Ranking nanobody variants against a collagen XX domain

The target is a fibronectin type-III domain of the human collagen alpha-1(XX) chain.

Target sequence: ASGLLRLAVLPEDRLQMKWRESEGSGLGYLVQVKPMAGDSEQEVILTTKTPKATVGGLSPSKGYTLQIFELTGSGRFLLARREFVIEDLKSS

Starting nanobody, numbered sequentially along the chain: QLQLVESGGGLVQAGGSLRLSCTASGSDSDMGWFRQGPGKEREFVAVIFSGGSSTYYVDSVKGRFTISRDNAKNTLYLQMNSLKSEDTAVYYCAAHGEDEQQFGYWGKGTRVTVSS

All structures here are modeled, and every verdict on binding is a prediction drawn from them, not a measurement.

What happens when F49R puts arginine in the nanobody's second binding loop, CDR2? The mutant ranks far worse than the starting design, which remains the running best. Phe49 rests against the target's Leu27 and Lys49, whereas the arginine version cannot be placed reliably. A phenyl ring suits leucine and the hydrocarbon stem of lysine, so arginine probably sacrifices that fit while bringing two positive charges together.

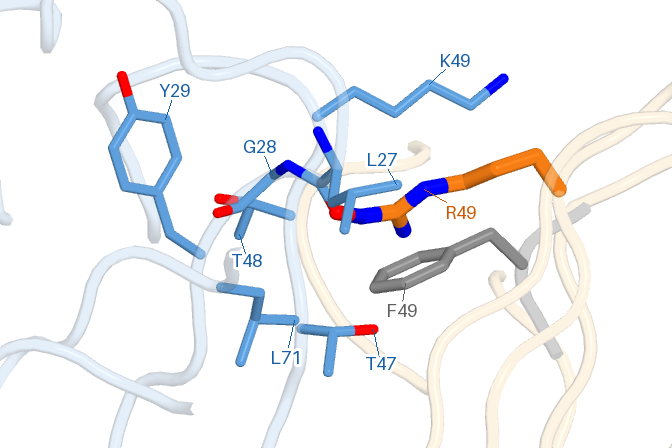
F49R is shown with the old side chain in gray, the new one in orange and target residues, including Leu27, Lys49 and Leu71, in blue. Here and below, any dashes link polar atoms that lie close in one sampled model; the text counts only contacts that most of the models share.

How does Y56H, an exchange of aromatic rings at the far edge of CDR2, compare? It is predicted to weaken binding greatly. The binder's Tyr56 lies against Leu71, Gly75 and Arg76 of the target, and no dependable arrangement emerges with histidine. The smaller, more polar ring may cover this patch poorly.

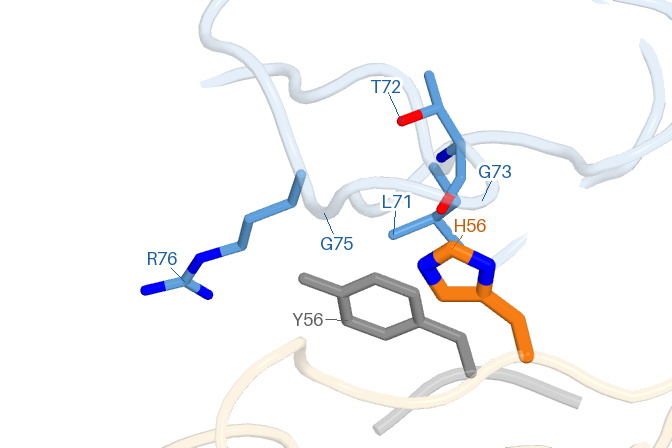
Y56H appears beside target residues Leu71, Gly75 and Arg76.

What about Q101I, which puts a hydrophobic side chain in the third binding loop, CDR3? This mutant underperforms badly in silico. Gln101 touches the target's Leu46 and Ala53, pairs backbone to backbone with Thr47, and hydrogen-bonds to Thr48 and the backbones of Lys52 and Thr54. The mutant's own contacts are uncertain, but an isoleucine side chain cannot form hydrogen bonds, so much of that network is presumably lost.

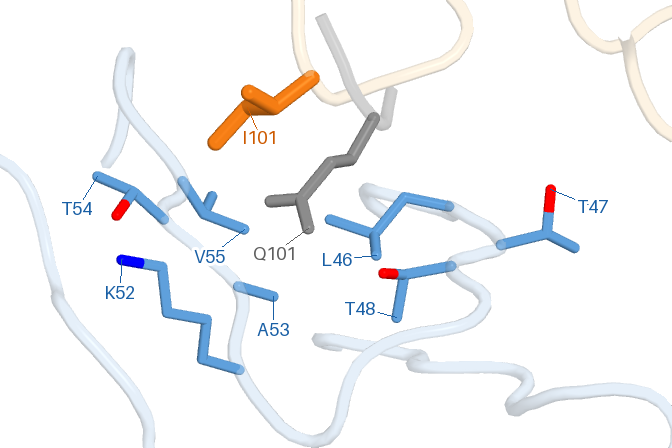
Q101I is drawn with the target's Thr47, Thr48, Lys52 and Thr54.

Back in CDR2, how does F49I fare, keeping a nonpolar side chain without the ring? It is a much poorer predicted binder than the running best. The model offers no trustworthy counterpart to the packing of Phe49 on the target's Leu27 and Lys49. Taken with the arginine result, this suggests that the ring's size and flat shape matter as well as its hydrophobicity.

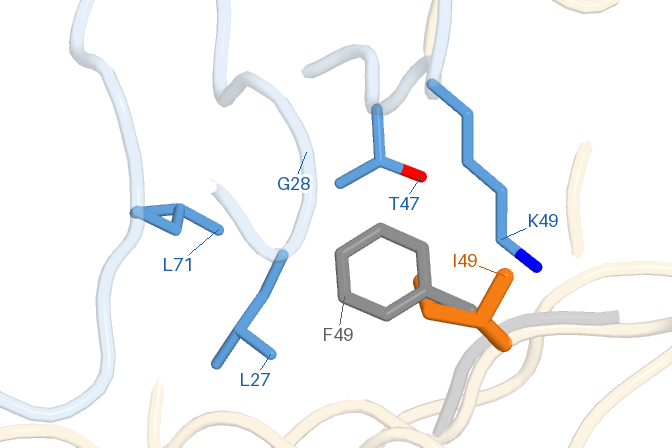
F49I is laid onto the earlier design's pose, near target residues Leu27 and Lys49.

What does D30T do in the first binding loop, CDR1? It is predicted to be strongly deleterious. Asp30 forms a hydrogen bond with the target's Thr47, and with threonine the docking becomes uncertain. Threonine can also form hydrogen bonds, but its neutral hydroxyl may lack the reach or accepting strength of a carboxylate.

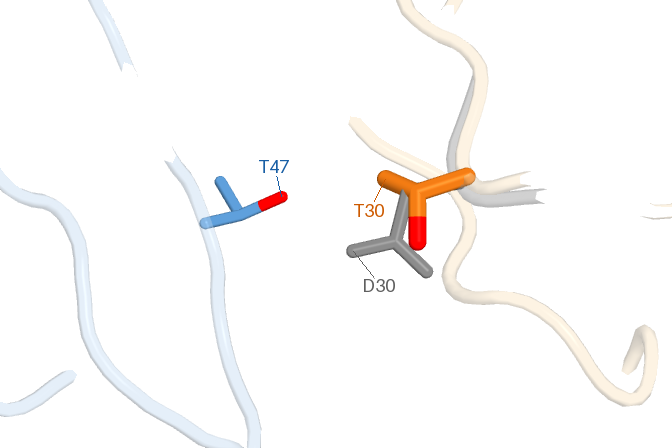
D30T is superimposed on the earlier design's pose, with the target's Thr47.

And H96D, which places an acid near the start of CDR3? The mutant ranks far worse. His96 both hydrogen-bonds to the target's Thr47 and packs against it, while the aspartate version has no reliable placement. A short carboxylate probably cannot do both jobs of the histidine ring.

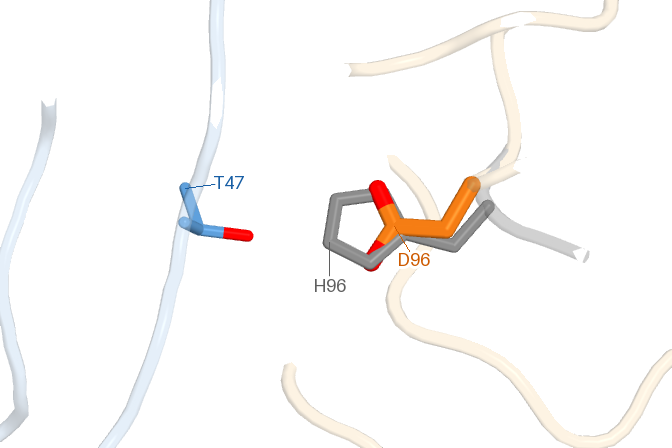
H96D is overlaid on the earlier design's pose beside target Thr47.

How does a small, unbranched side chain do in CDR1, as in D30S? It underperforms in silico by a wide margin. The model is too unsure of this complex to say whether anything replaces the bond from Asp30 to target Thr47. Since serine and threonine both fare badly, the missing carboxylate is a likelier cause than threonine's branching.

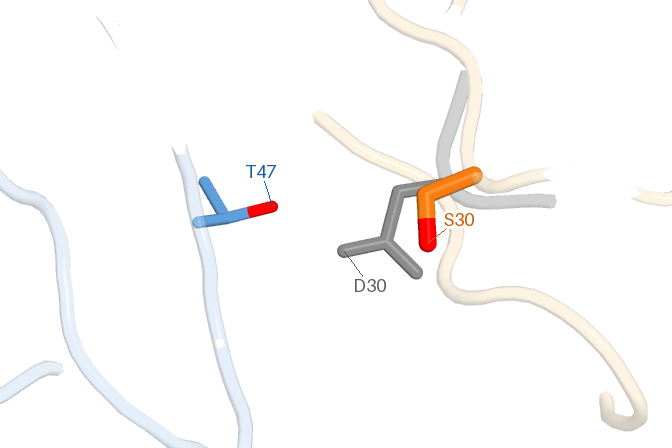
D30S is shown next to Thr47 of the target.

What follows from Y56L, which swaps the ring bordering CDR2 for an aliphatic side chain? It ranks worse than the running best, though the drop is less severe than with histidine. Leucine might preserve some of tyrosine's nonpolar contact with the target's Leu71, Gly75 and Arg76, but there is no dependable structure to confirm this.

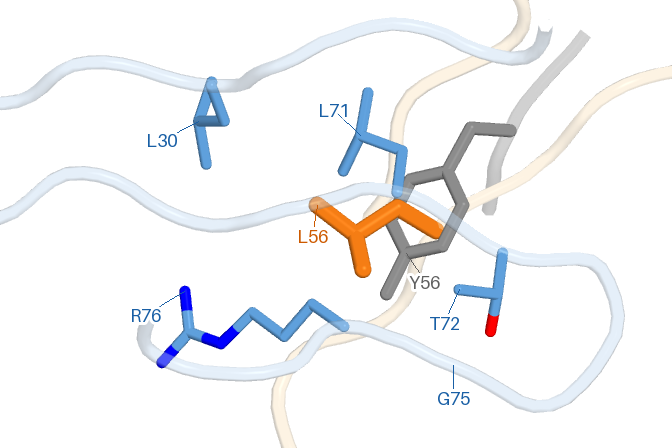
Y56L is pictured with target residues Leu71, Thr72, Gly75 and Arg76.

Where does E98V, a replacement of an acid with valine in CDR3, rank? It outperforms the starting design in silico and becomes the running best. Neither Glu98 nor Val98 keeps a consistent contact with the target, so the contacts do not explain the gain. One possibility is that less repulsion within the binder's acidic run of Glu98, Asp99 and Glu100 helps the loop settle.

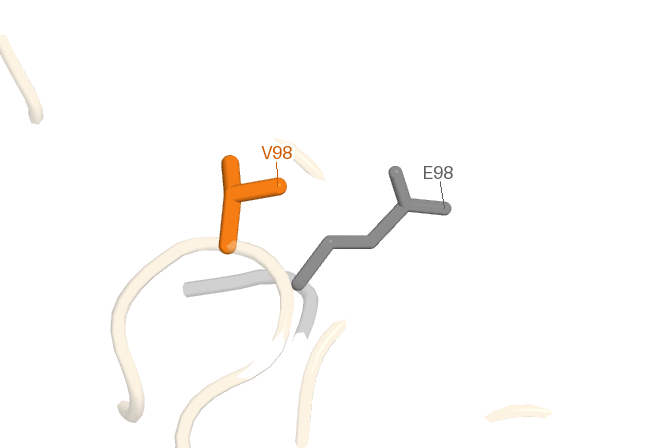
E98V is shown with no target residue near enough to draw.

With Val98 in place, what does S53G do in CDR2? It is predicted to strengthen binding and is carried forward. Position 53 has no lasting contact with the target as either serine or glycine. Glycine allows backbone angles that other residues resist and might ease the loop's turn, though that is conjecture.

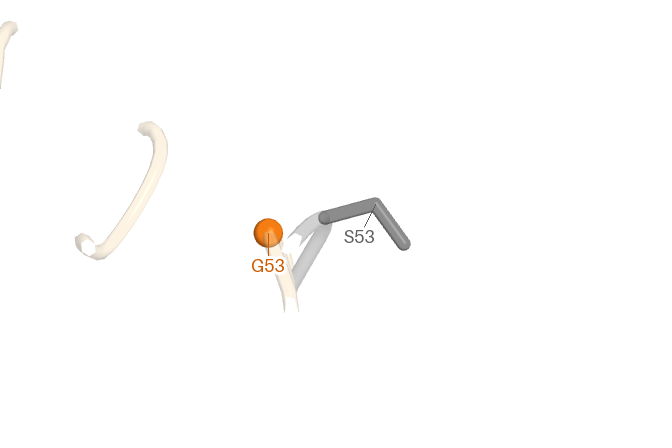
S53G appears without target residues, none being close enough.

What if Y56E brings a negative charge to the edge of CDR2? The result is a far poorer predicted binder. In the running best, Tyr56 lies against the target's Leu27, Leu71, Thr72 and Gly75 and hydrogen-bonds to the backbone of Arg76. The glutamate version cannot be positioned with confidence. A nearby arginine might seem to invite an acid, but the histidine, leucine and glutamate results together suggest that this patch prefers a large aromatic ring.

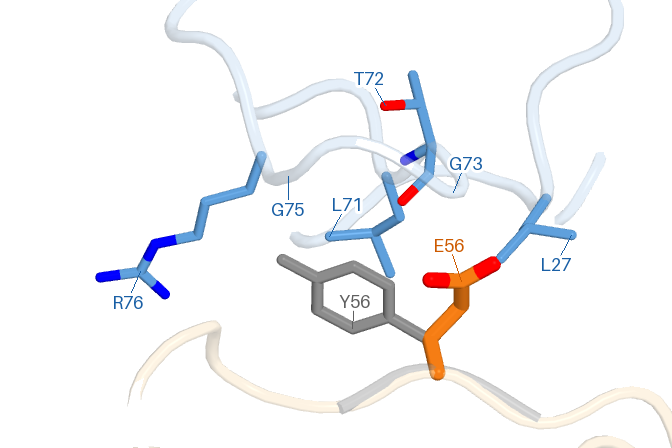
Y56E is laid onto the earlier design's pose among target residues Leu27, Leu71, Gly75 and Arg76.

How does F103M, a flexible hydrophobic replacement in CDR3, turn out? It is predicted to weaken binding sharply. Phe103 makes a backbone-to-backbone hydrogen bond with the target's Ile45 and packs against Ile45 and Thr47, while methionine leaves the complex ill defined. Methionine has the same backbone groups, so the loss probably traces to the ring, whose packing may hold that pairing in place.

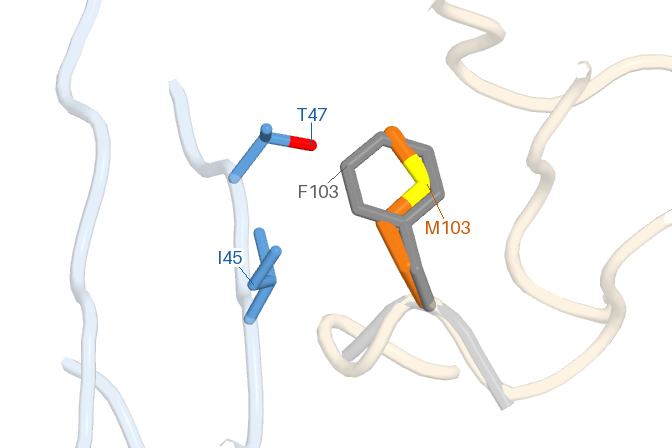
F103M is drawn with the target's Ile45 and Thr47.

What comes of removing a CDR3 side chain altogether with D99G? The mutant ranks better, and Gly99 joins Val98 and Gly53 in the running best. No persistent target contact appears before or after, which leaves the cause open. Reduced negative charge or a freer backbone could help the neighboring residues sit against the target.

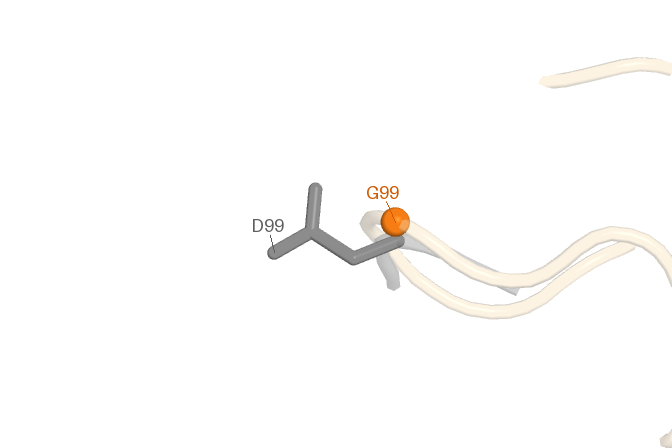
D99G is pictured with no target residue within drawing range.

And what of adding a small side chain later in CDR3, with G104S? This replacement is predicted to be beneficial and is kept in the running best. Neither glycine nor serine engages the target steadily, so again the contacts give no explanation. Serine may restrain the backbone next to the binder's Phe103.

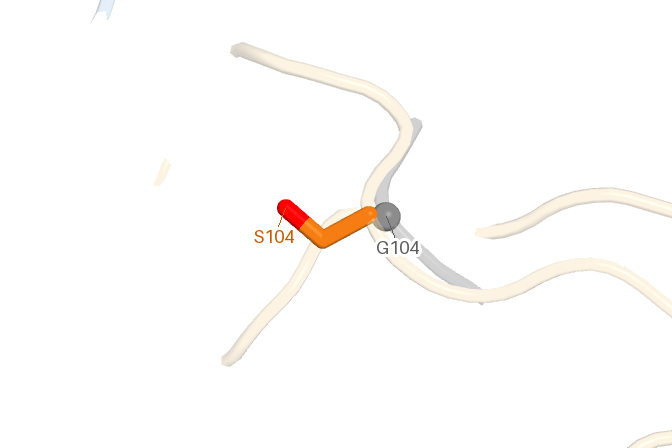
G104S is shown with no target residue close enough to include.

How does the running best respond to H96K, a long, positive side chain early in CDR3? The mutant falls far behind it in silico. His96 still packs against and hydrogen-bonds to target Thr47, but lysine yields no credible placement. With both an acid and a base ranking poorly, the compact ring and its bonding geometry seem to be what counts.

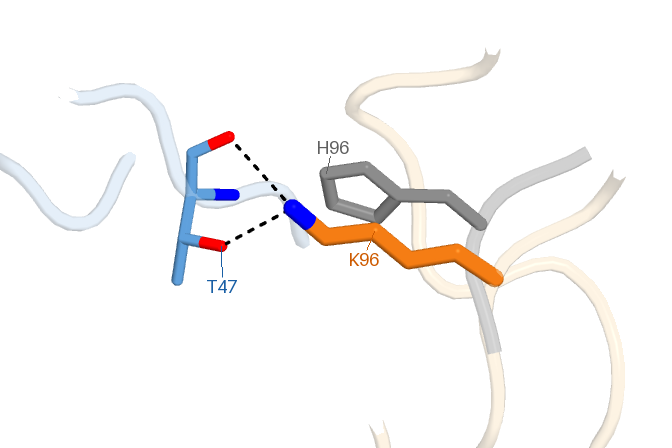
H96K appears alongside target residue Thr47.

What about Q101E, which keeps the shape of this CDR3 residue but turns its amide into an acid? It is predicted to be strongly deleterious. Glu101 retains the backbone pairing with the target's Thr47 and the bond to the Thr54 backbone, and it touches Leu46, Thr48 and Ala53. Gone, however, are glutamine's hydrogen bonds to Thr48 and the Lys52 backbone. An amide can donate hydrogen bonds while a carboxylate only accepts them, which probably explains the loss, along with the cost of burying a charge.

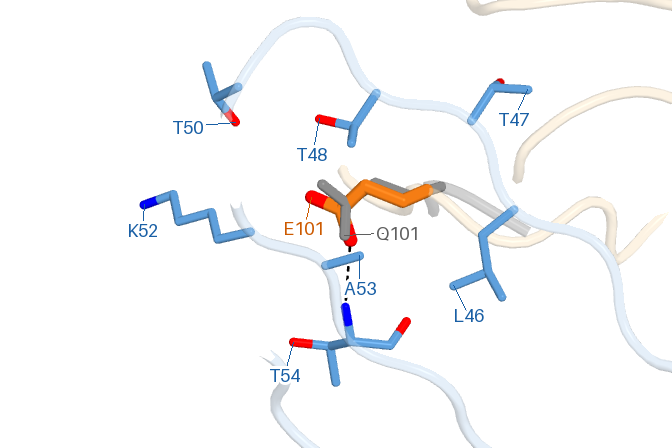
Q101E is shown among the target's Leu46, Thr47, Thr48, Lys52, Ala53 and Thr54.

Where does F103I, with a branched hydrophobic side chain in CDR3, land? It ranks far worse than the running best. Phe103 pairs with the backbone of target Ile45 and covers Ile45 and Thr47, whereas isoleucine's contacts cannot be assigned reliably. As with methionine, nonpolar character alone appears to be no substitute for a broad ring.

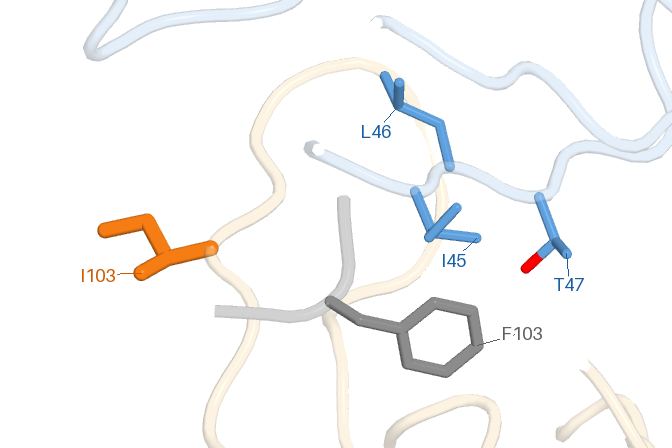
F103I is superimposed on the earlier design's pose, with target residues Ile45, Leu46 and Thr47.

What does a ring do one position earlier, in Q102F? The mutant is a much poorer predicted binder. In the running best, Gln102 rests on the target's Val44 and Leu46 and hydrogen-bonds to the backbone of Gly56. Phenylalanine's side chain cannot make that bond and may be too bulky here, although the modeled complex is too uncertain to show it.

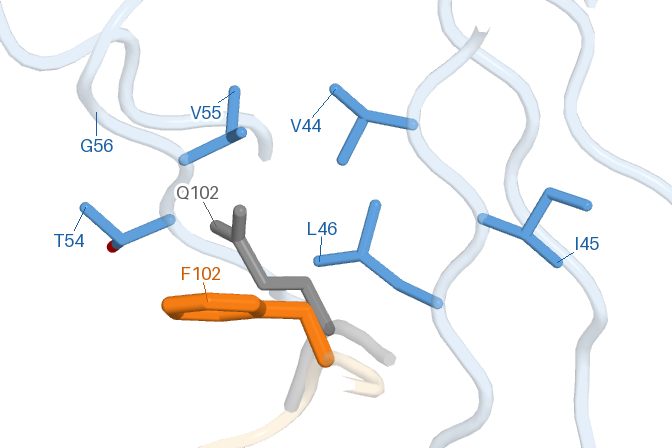
Q102F is drawn near Val44, Leu46 and Gly56 of the target.

How does Q101W fare, setting a large indole in CDR3? It underperforms heavily in silico. Gln101 bonds to the target's Thr47, Thr48, Lys52 and Thr54 and touches Ala53, while tryptophan produces no convincing arrangement. Isoleucine, glutamate and tryptophan together suggest that this site needs a slim side chain able both to donate and to accept hydrogen bonds.

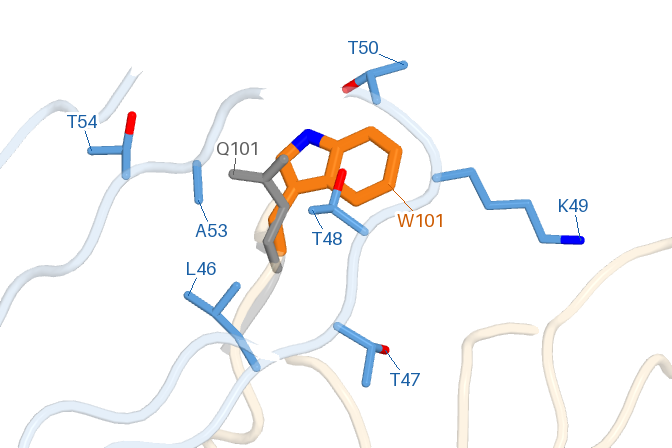
Q101W is pictured with target residues Thr47, Thr48, Ala53 and Thr54.

The best design overall carries S53G, E98V, D99G and G104S. It ranks far better than the starting design, and its interface is predicted with confidence.

Final sequence: QLQLVESGGGLVQAGGSLRLSCTASGSDSDMGWFRQGPGKEREFVAVIFSGGGSTYYVDSVKGRFTISRDNAKNTLYLQMNSLKSEDTAVYYCAAHGVGEQQFSYWGKGTRVTVSS

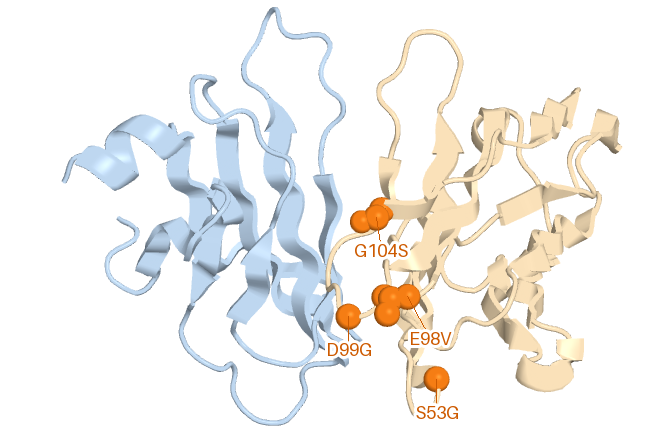
The whole final complex shows the target in pale blue and the binder in pale orange, with side chains that differ from the start as orange spheres.

What, then, does this target want from a binder? The predictions favor a CDR3 that pairs with the target strand running from Val44 to Thr48, through the backbones of Gln101 and Phe103. They favor an amide at binder position 101 for its hydrogen bonds, glutamine at 102 to combine packing with a bond to target Gly56, and a phenyl ring at 103. Around the target's Thr47, they prefer the carboxylate of Asp30 and the imidazole of His96. Over the target's Leu27 and Leu71, they prefer the large aromatic rings of Phe49 and Tyr56.

The final model also has the binder's Phe34 against target Ile45, Glu41 in a salt bridge with target Lys34, and Arg42, Ser54 and Lys62 hydrogen-bonded to the target's Gln42, Lys49 and Gly73 backbone, respectively. No mutant tests how much these contribute.

The predictions disfavor trading the contacting rings for aliphatic, charged or smaller side chains, reducing Asp30 to a hydroxyl, putting hydrophobic bulk at 101 or 102, or placing an acid at 101. The changes they favor lie at loop positions with no regular target contact: glycine at 53 and 99, valine at 98 and serine at 104, with the contacting side chains left intact.